# Changing a minibinder against a WYL domain-containing protein

The target is a WYL domain-containing protein from Hyphomicrobiales, possibly just one domain of it.

Target sequence: MTAERLKRAILDRRCLTAWYRGTERRFALHALGLKADGTPAAFAFQYGGGTTTNLPARGEWRCFDLDQLADIQQNGDRWRTPPNYNLARQTCLAEILLSIPER

Starting binder, 91 residues: SADLAALRAIIEGLANLEDDESLAGLMYNYYDHKDRNPALRPLYDAFADILNEATDAHKRGRFTPAVRRRIRRKAARLRRRFERVERRLER

Backbone model:
């Protein structure tokens, strides 16, 4: 259920708003897959909302456990793939099942 | 300076490490900035050593509270070293 909504958001390049670990997050989802321990997770560029640490003004890459995302809504924000998008460097997913293509 | 602010931010990220959600961002910020200011290179090398320890534990499924606490302590020591360099460069 959550995974299918997230797959659709990637395929359609739709930015999302969701609740995660006590704060609302705004992000562009770039990959879905599994962590090393088998936990389903999302590799996302967070450009708005809260976090447990400061979010840089331009945004920052995050790793979200899928089961901790709540109230997932597509929003009207402009999709962006930051120039530093590089799946070889990401440490979130041990196995990538779906991703935005690299350039 | 922007170079000092960038390094401060990622050291603080490790010093306040609570979970795995921010590790990816720290890695990308490291790669974006590590070569911009030669005076900061030794600090970026030390940062990379700590970050690699954290990411290796994460890749092995062993990113435990004890590991996170150890990483935070190492980052706090690096922060003190950074502050000395920061004072020298801002003279």
């Amino acid at each position: 259920m959550t995974a299918e909504r997230l797959k659709r958001a990637i395929l359609d390049r739709r930015c999302l708003t969701a609740w995660y670990r006590g704060t609302e997050r705004r992000f562009a989802l770039h990959a879905l897959g599994l962590k090393a321990d088998g936990t389903p997770a999302a590799f996302a560029f967070q450009y708005g909302g809260g976090t447990t640490t400061n979010l840089p003004a331009r945004g920052e890459w995050r790793c979200f456990d899928l089961d901790q995302l709540a109230d997932i809504q597509q929003n009207g924000d402009r999709w962006r793939t930051p120039p530093n998008y590089n799946l070889a460097r990401q440490t979130c997913l041990a196995e990538i099942l779906l991703s935005i293509p690299e350039r | 300076s922007a170079d000092l602010a960038a390094l401060r931010a990622i050291i603080e990220g490790l010093a306040n490490l609570e979970d795995d959600e921010s590790l990816a961002g720290l890695m990308y910020n490291y790669y974006d900035h590590k070569d911009r200011n030669p005076a900061l290179r030794p600090l970026y090398d030390a940062f990379a050593d700590i970050l690699n320890e954290a990411t290796d534990a994460h890749k092995r499924g062993r990113f435990t509270p004890a590991v996170r606490r150890r990483i935070r302590r190492k980052a706090a020591r690096l922060r003190r070293r950074f502050e000395r360099v920061e004072r020298r460069l801002e003279r």

The site combines target strands, carrying Tyr20, Phe43 and Trp61 to Cys63, with loops carrying Arg21 and Asn84 to Cys92. The binder meets it with helix 2, the preceding loop and part of helix 3. All structures and outcomes here are computed predictions, not measurements.

Each mutant is made from, and compared with, the best binder so far, called the incumbent.

## Asp32 to Leu

Binder Asp32, in helix 2, hydrogen-bonds to target Asn84. What affinity change is expected with leucine? A decrease, so the starting design stays. The mutant cannot be placed reliably, but leucine's inability to make that bond is a plausible cause.

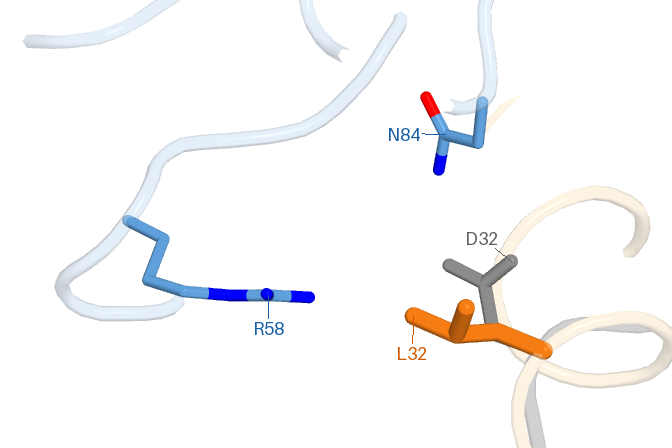
Asp32 to Leu overlaid on the incumbent's pose, with the old side chain gray, the new orange, and target Arg58 and Asn84 blue. In every panel, a dashed line is a polar contact in that particular model; the description keeps to bonds found in a majority of the models.

## Tyr28 to Phe

Binder Tyr28, in helix 2, lies against target Phe43, Trp61, Asn84 and Arg89 and hydrogen-bonds to the backbone of Asn86 and Gln90. Would phenylalanine make predicted binding worse or better? Better, and this mutant becomes the incumbent. The ring keeps its neighbors and adds target Tyr85. The lost hydrogen bonds perhaps do not repay the cost of burying a hydroxyl.

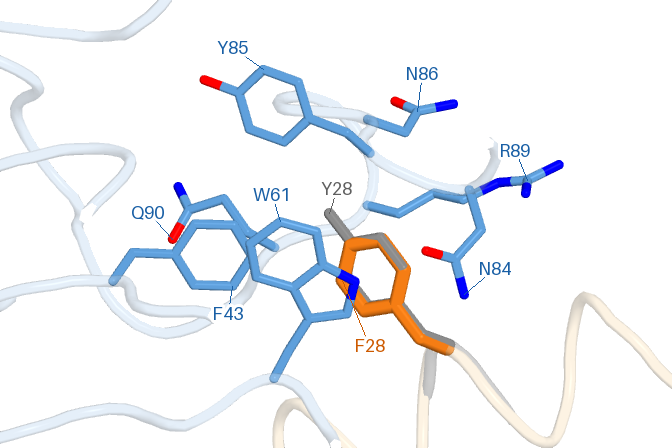
Tyr28 to Phe among target Phe43, Trp61 and Tyr85.

## Glu18 to Ser

Glu18, in the binder's loop, has no lasting target contact. Is serine predicted to be positive, negative or null for affinity? Null, most likely, so the incumbent stays. Serine only grazes target Thr52, suggesting that this position contributes little.

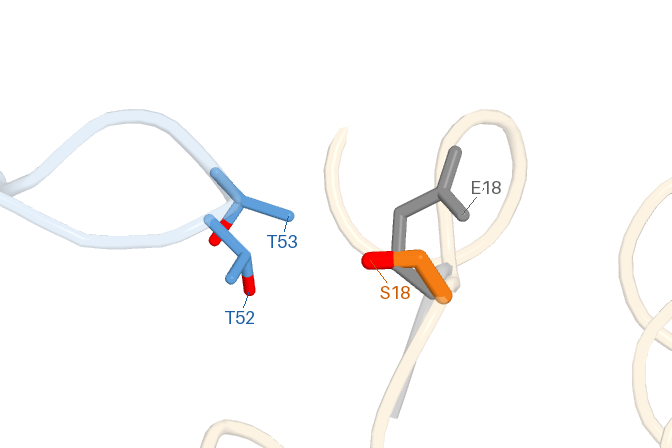
Glu18 to Ser near target Thr52 and Thr53.

## Asp20 to Gly, Glu21 to Arg and Asp32 to His

In the binder's loop, Asp20 forms salt bridges with target Arg21 and Lys35, and Glu21 with target Arg21 and Arg25. Binder Asp32 bonds to target Asn84. Is the modelled binder worse after all three changes? Yes, far worse, and it is dropped. No trustworthy pose emerges. Removing acids beside a basic patch probably hurts, though no single change can be blamed.

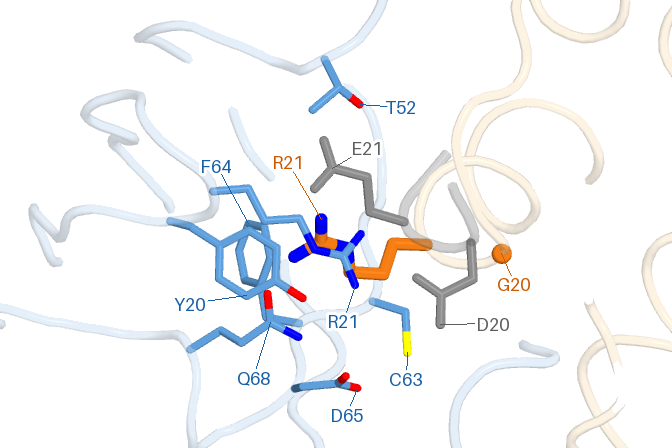
Glu21 to Arg and Asp20 to Gly, overlaid on the incumbent's pose near target Tyr20, Arg21 and Asp65.

## Glu21 to Ile

Besides its salt bridges, binder Glu21 rests on target Tyr20, hydrogen-bonds to Thr51 and pairs backbones with Cys63. How is affinity expected to respond to isoleucine? It falls sharply, so glutamate stays. The mutant's placement is uncertain, but a hydrocarbon presumably leaves the target's arginines without this partner.

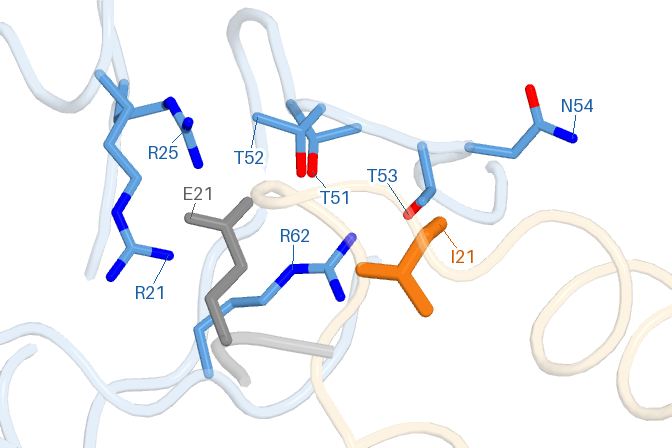
Glu21 to Ile, overlaid on the incumbent's pose near target Arg21, Arg25 and Arg62.

## Asp32 to Ile

Isoleucine replaces binder Asp32, the partner of target Asn84. Would modelled binding be worse or better? Far worse, and the change is discarded. Without a dependable pose, the inference is that isoleucine, like leucine, forfeits the hydrogen bond. Its branching near the backbone may also suit the helix less than leucine's shape does.

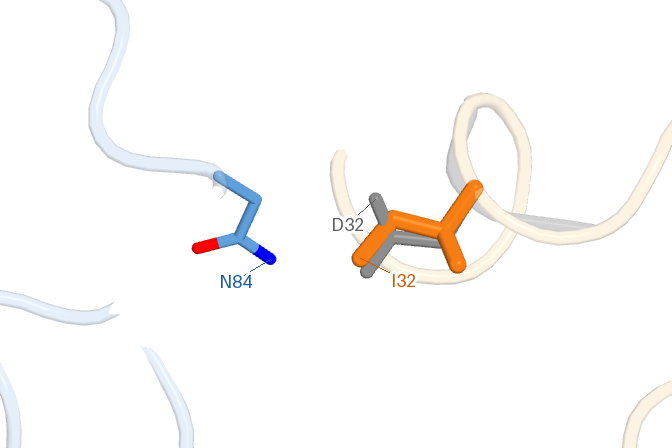
Asp32 to Ile, overlaid on the incumbent's pose beside target Asn84.

## Glu21 to Val

Valine replaces the loop glutamate that bridges target Arg21 and Arg25. Is the predicted effect positive, negative or null? Strongly negative, so the incumbent stands. The binding geometry is unresolved, but short, uncharged valine probably fails for the same reason as isoleucine.

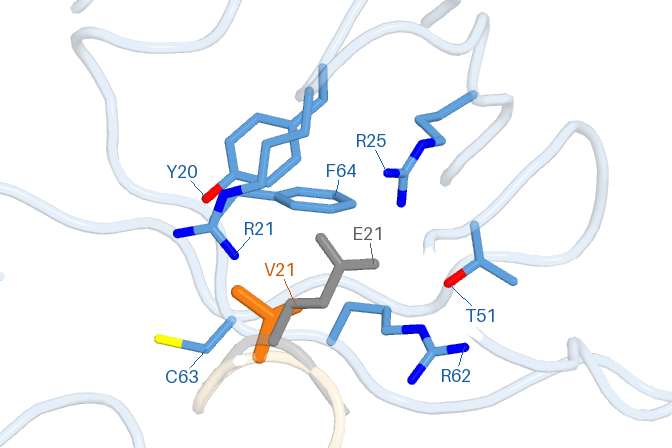
Glu21 to Val, overlaid on the incumbent's pose near target Tyr20, Arg21 and Arg25.

## Phe28 to Asp

Binder Phe28 nestles between target Phe43, Trp61 and the loop from Asn84 to Gln90. Is the binder predicted to be worse with aspartate? Yes, much worse, and phenylalanine stays. No convincing complex results, plausibly because a small, charged group neither fills this aromatic pocket nor sheds water easily.

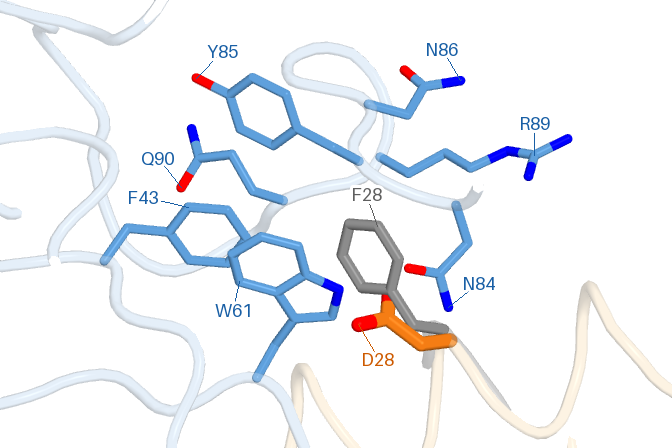
Phe28 to Asp, overlaid on the incumbent's pose near target Phe43 and Trp61.

## Glu21 to Lys

Lysine replaces binder Glu21 opposite target Arg21 and Arg25. What is the expected change in affinity? A large decrease, so it is not kept. The pose is uncertain, but reversing the charge likely turns attraction into repulsion.

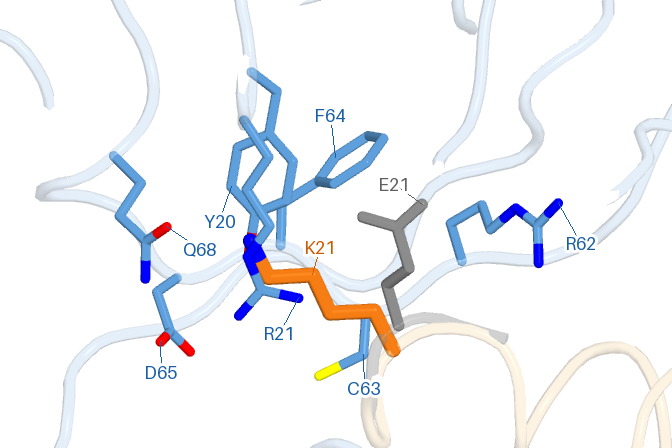
Glu21 to Lys, overlaid on the incumbent's pose near target Tyr20, Arg21 and Arg62.

## Leu26 to Tyr

Binder Leu26, in helix 2, just brushes target Glu60. Would tyrosine worsen or improve predicted binding? It improves it and is carried forward. Tyrosine lightly touches target Thr53 and Glu60, while binder His58 gains a hydrogen bond to the backbone of target Thr91 and contact with Cys92. The benefit may be indirect, through how the binder sits.

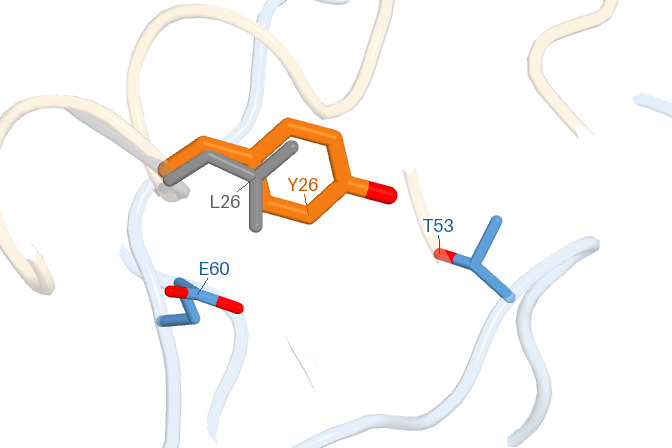
Leu26 to Tyr near target Thr53 and Glu60.

## Asp19 to Met

Asp19, in the binder's loop, leans on target Arg21 and forms a salt bridge with it. Does methionine rate as positive, negative or null for modelled affinity? Negative, so aspartate stays. Methionine contacts target Arg21 and Thr52, but that apparently cannot replace the charge pair. Binder His58 also loses its contacts.

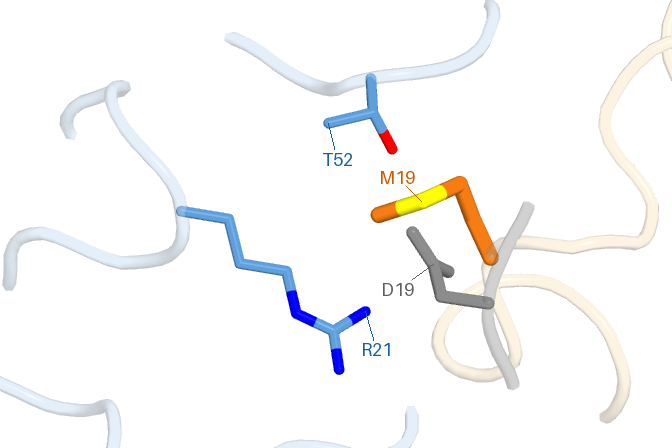
Asp19 to Met beside target Arg21 and Thr52.

## His33 to Tyr

Binder His33, in helix 2, scarcely reaches target Arg58. Is the tyrosine mutant expected to bind worse than the incumbent? Yes, far worse, and it is dropped. Tyrosine makes the same faint contact, while packing is lost between binder Asp19 and target Arg21, and between binder His58 and target Cys92. These shifts do not readily explain so large a loss.

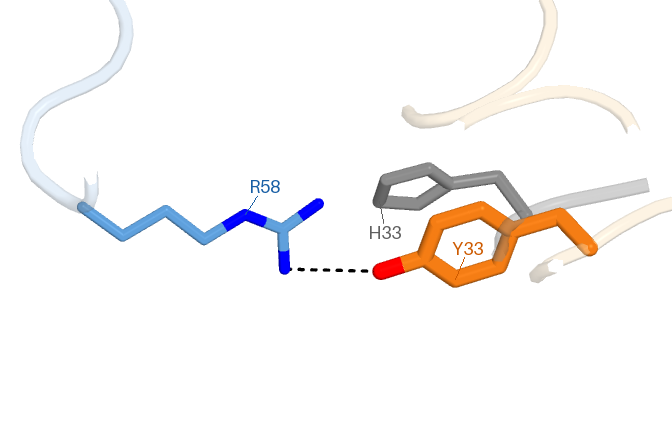
His33 to Tyr near target Arg58.

## Ser22 to Ala

Binder Ser22, at the start of helix 2, skims target Thr53 and Arg62. What affinity change is predicted for alanine? An increase, making this the incumbent. Alanine settles against target Arg62, and both that packing and its preference for helices may help.

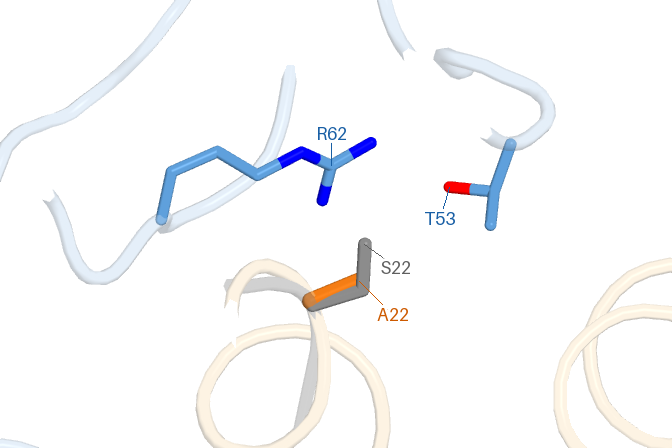
Ser22 to Ala beside target Thr53 and Arg62.

## Phe28 to Leu

Leucine replaces the binder's ring beside target Phe43 and Trp61. Would computed binding be worse or better? Worse, so phenylalanine remains. Leucine keeps most neighbors but misses target Phe43, and binder Gly25, Asp32 and His58 lose hydrogen bonds to the target. Despite small gains elsewhere, the smaller side chain seems to seat the helix less well.

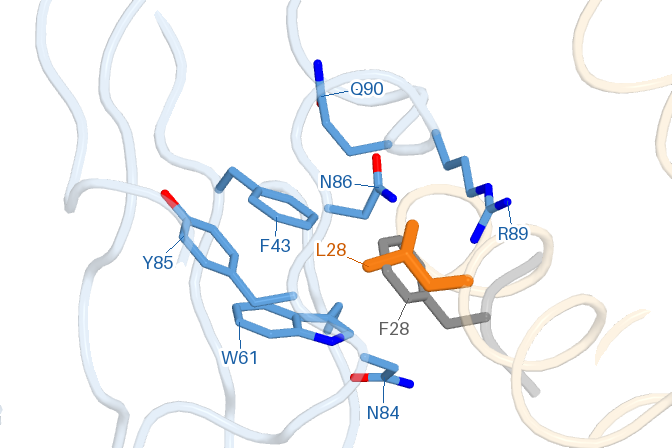
Phe28 to Leu among target Phe43, Trp61 and Asn84.

## Asp32 to Arg

Arginine replaces binder Asp32, which hydrogen-bonds to target Asn84. Is the expected effect on affinity positive, negative or null? Strongly negative, and aspartate stays. The mutant has no reliable placement. A long, positive side chain probably cannot reproduce aspartate's close polar contact.

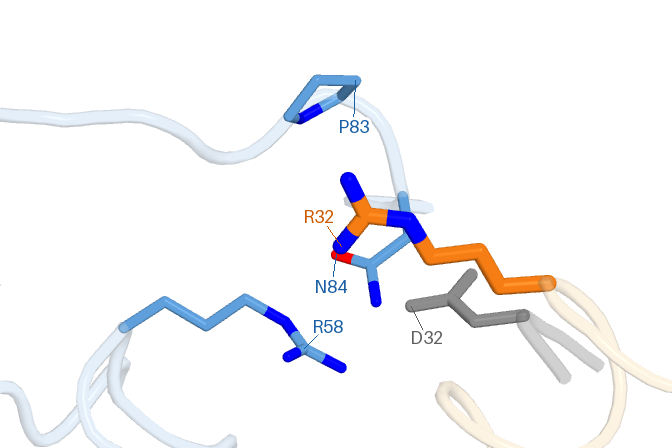
Asp32 to Arg near target Arg58, Pro83 and Asn84.

## Asn29 to Arg, Tyr31 to Glu and His58 to Phe

In binder helix 2, Asn29 grazes target Glu60 and Tyr31 rests on target Arg89. In helix 3, His58 contacts target Thr91 and Cys92. Is predicted binding worse after these three changes? No, it is better, and all are carried forward.

Arg29 lies against target Pro56 and forms a salt bridge with Glu60. Glu31 still meets target Arg89, while Phe58 has no stable contact. Binder Asp32 gains a salt bridge with target Arg89, and binder Lys59 reaches target Ala36. The new charge pairs may explain the gain, but no change is isolated.

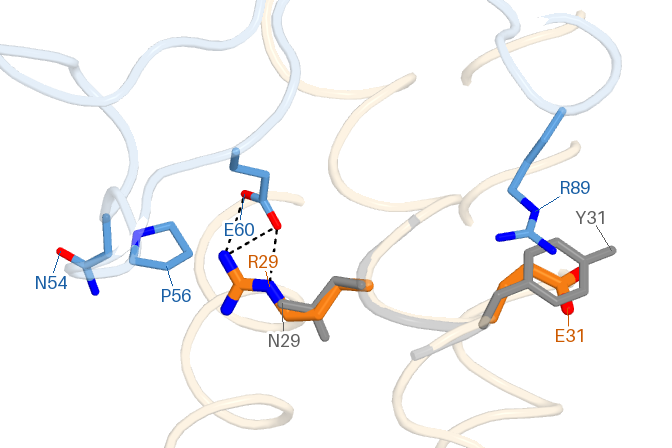
Asn29 to Arg and Tyr31 to Glu near target Pro56, Glu60 and Arg89.

## Phe28 to Tyr, Arg29 to Tyr and Leu51 to Ile

Binder Phe28 fills the aromatic pocket, Arg29 pairs with target Glu60, and Leu51, in helix 3, has no regular target partner. What is expected of affinity when all three change? A large decrease, so none is kept. Tyr28 bonds to the backbone of target Asn86, but neither Tyr29 nor Ile51 holds a contact. Losing the salt bridges from binder positions 29 and 32 may matter, though the changes' effects cannot be separated.

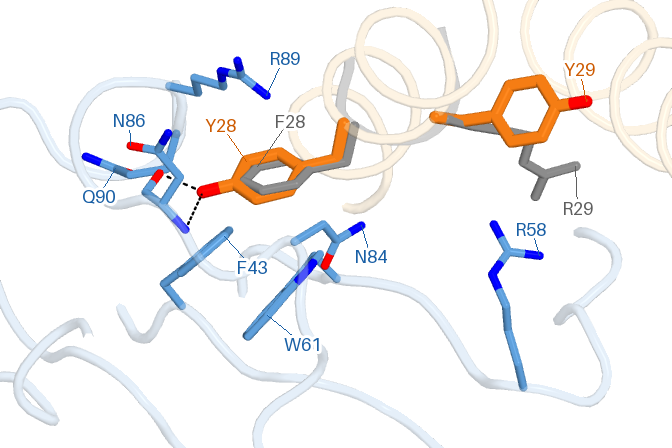
Phe28 to Tyr and Arg29 to Tyr near target Phe43, Trp61 and Asn86.

## Tyr26 to Leu

Binder Tyr26 only brushes target Thr53 and Glu60. Would restoring leucine make modelled binding worse or better? Far worse, so tyrosine stays. Leucine still grazes target Glu60, and binder Ala24 and Arg29 gain packing, but binder Ala22 loses its hold on target Arg62. Direct contacts explain little, again suggesting that tyrosine helps position the helix.

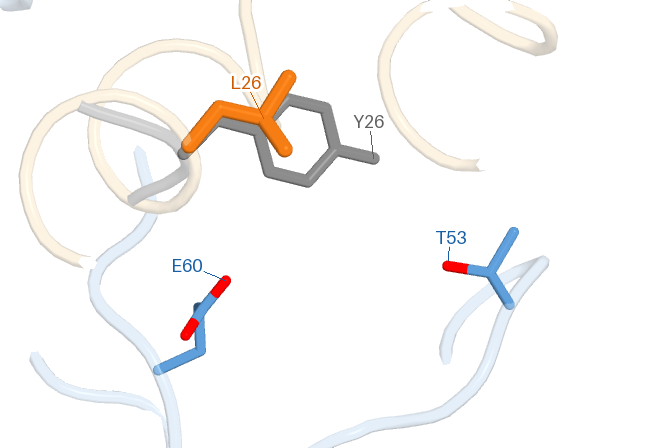
Tyr26 to Leu near target Thr53 and Glu60.

## Glu21 to Asp, Tyr26 to Thr and Phe28 to Tyr

On the binder, Glu21 bridges target Arg21 and Arg25, Tyr26 skims the site's edge, and Phe28 occupies the pocket. Is this combination positive, negative or null for predicted affinity? Strongly negative, and the incumbent stands. No credible pose is found. Aspartate may be too short for the salt bridges, but the other changes could also account for the loss.

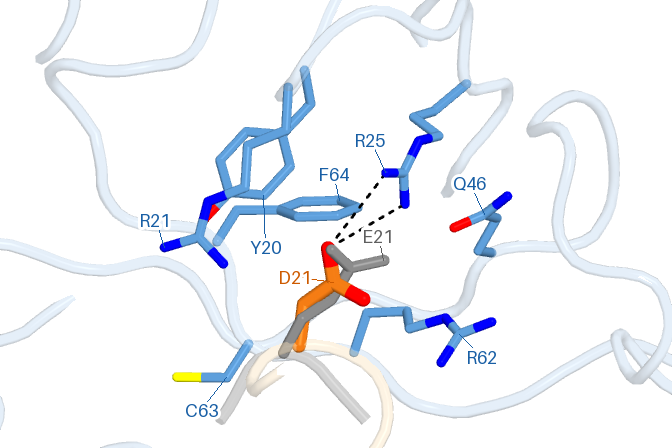
Glu21 to Asp near target Tyr20, Arg21 and Arg25.

## The resulting design and what the target wants

The best design carries Ser22 to Ala, Leu26 to Tyr, Tyr28 to Phe, Asn29 to Arg, Tyr31 to Glu and His58 to Phe. It is predicted to bind far better than the starting design, with a confidently modelled interface.

Final sequence: SADLAALRAIIEGLANLEDDEALAGYMFRYEDHKDRNPALRPLYDAFADILNEATDAFKRGRFTPAVRRRIRRKAARLRRRFERVERRLER

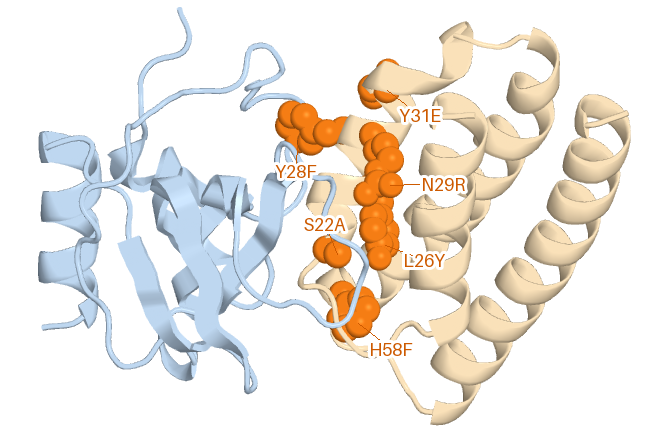
The final complex, with the target pale blue, the binder pale orange and the changed side chains as orange spheres.

The predictions favor a binder anchored by Glu21 against target Arg21 and Arg25, Phe28 beside target Phe43 and Trp61, and Asp32 against target Asn84 and Arg89. In support, they favor aspartate at binder position 19, alanine at 22 and tyrosine at 26, despite that ring's light contact. Binder Arg29, facing target Glu60, is favored as part of a set with Glu31 and Phe58.

They argue against hydrophobic or positive side chains at binder positions 21 and 32, methionine at 19, leucine at 26 and tyrosine at 33. At position 28, they prefer a plain aromatic ring to a hydroxyl-bearing ring, a smaller hydrocarbon or an acid.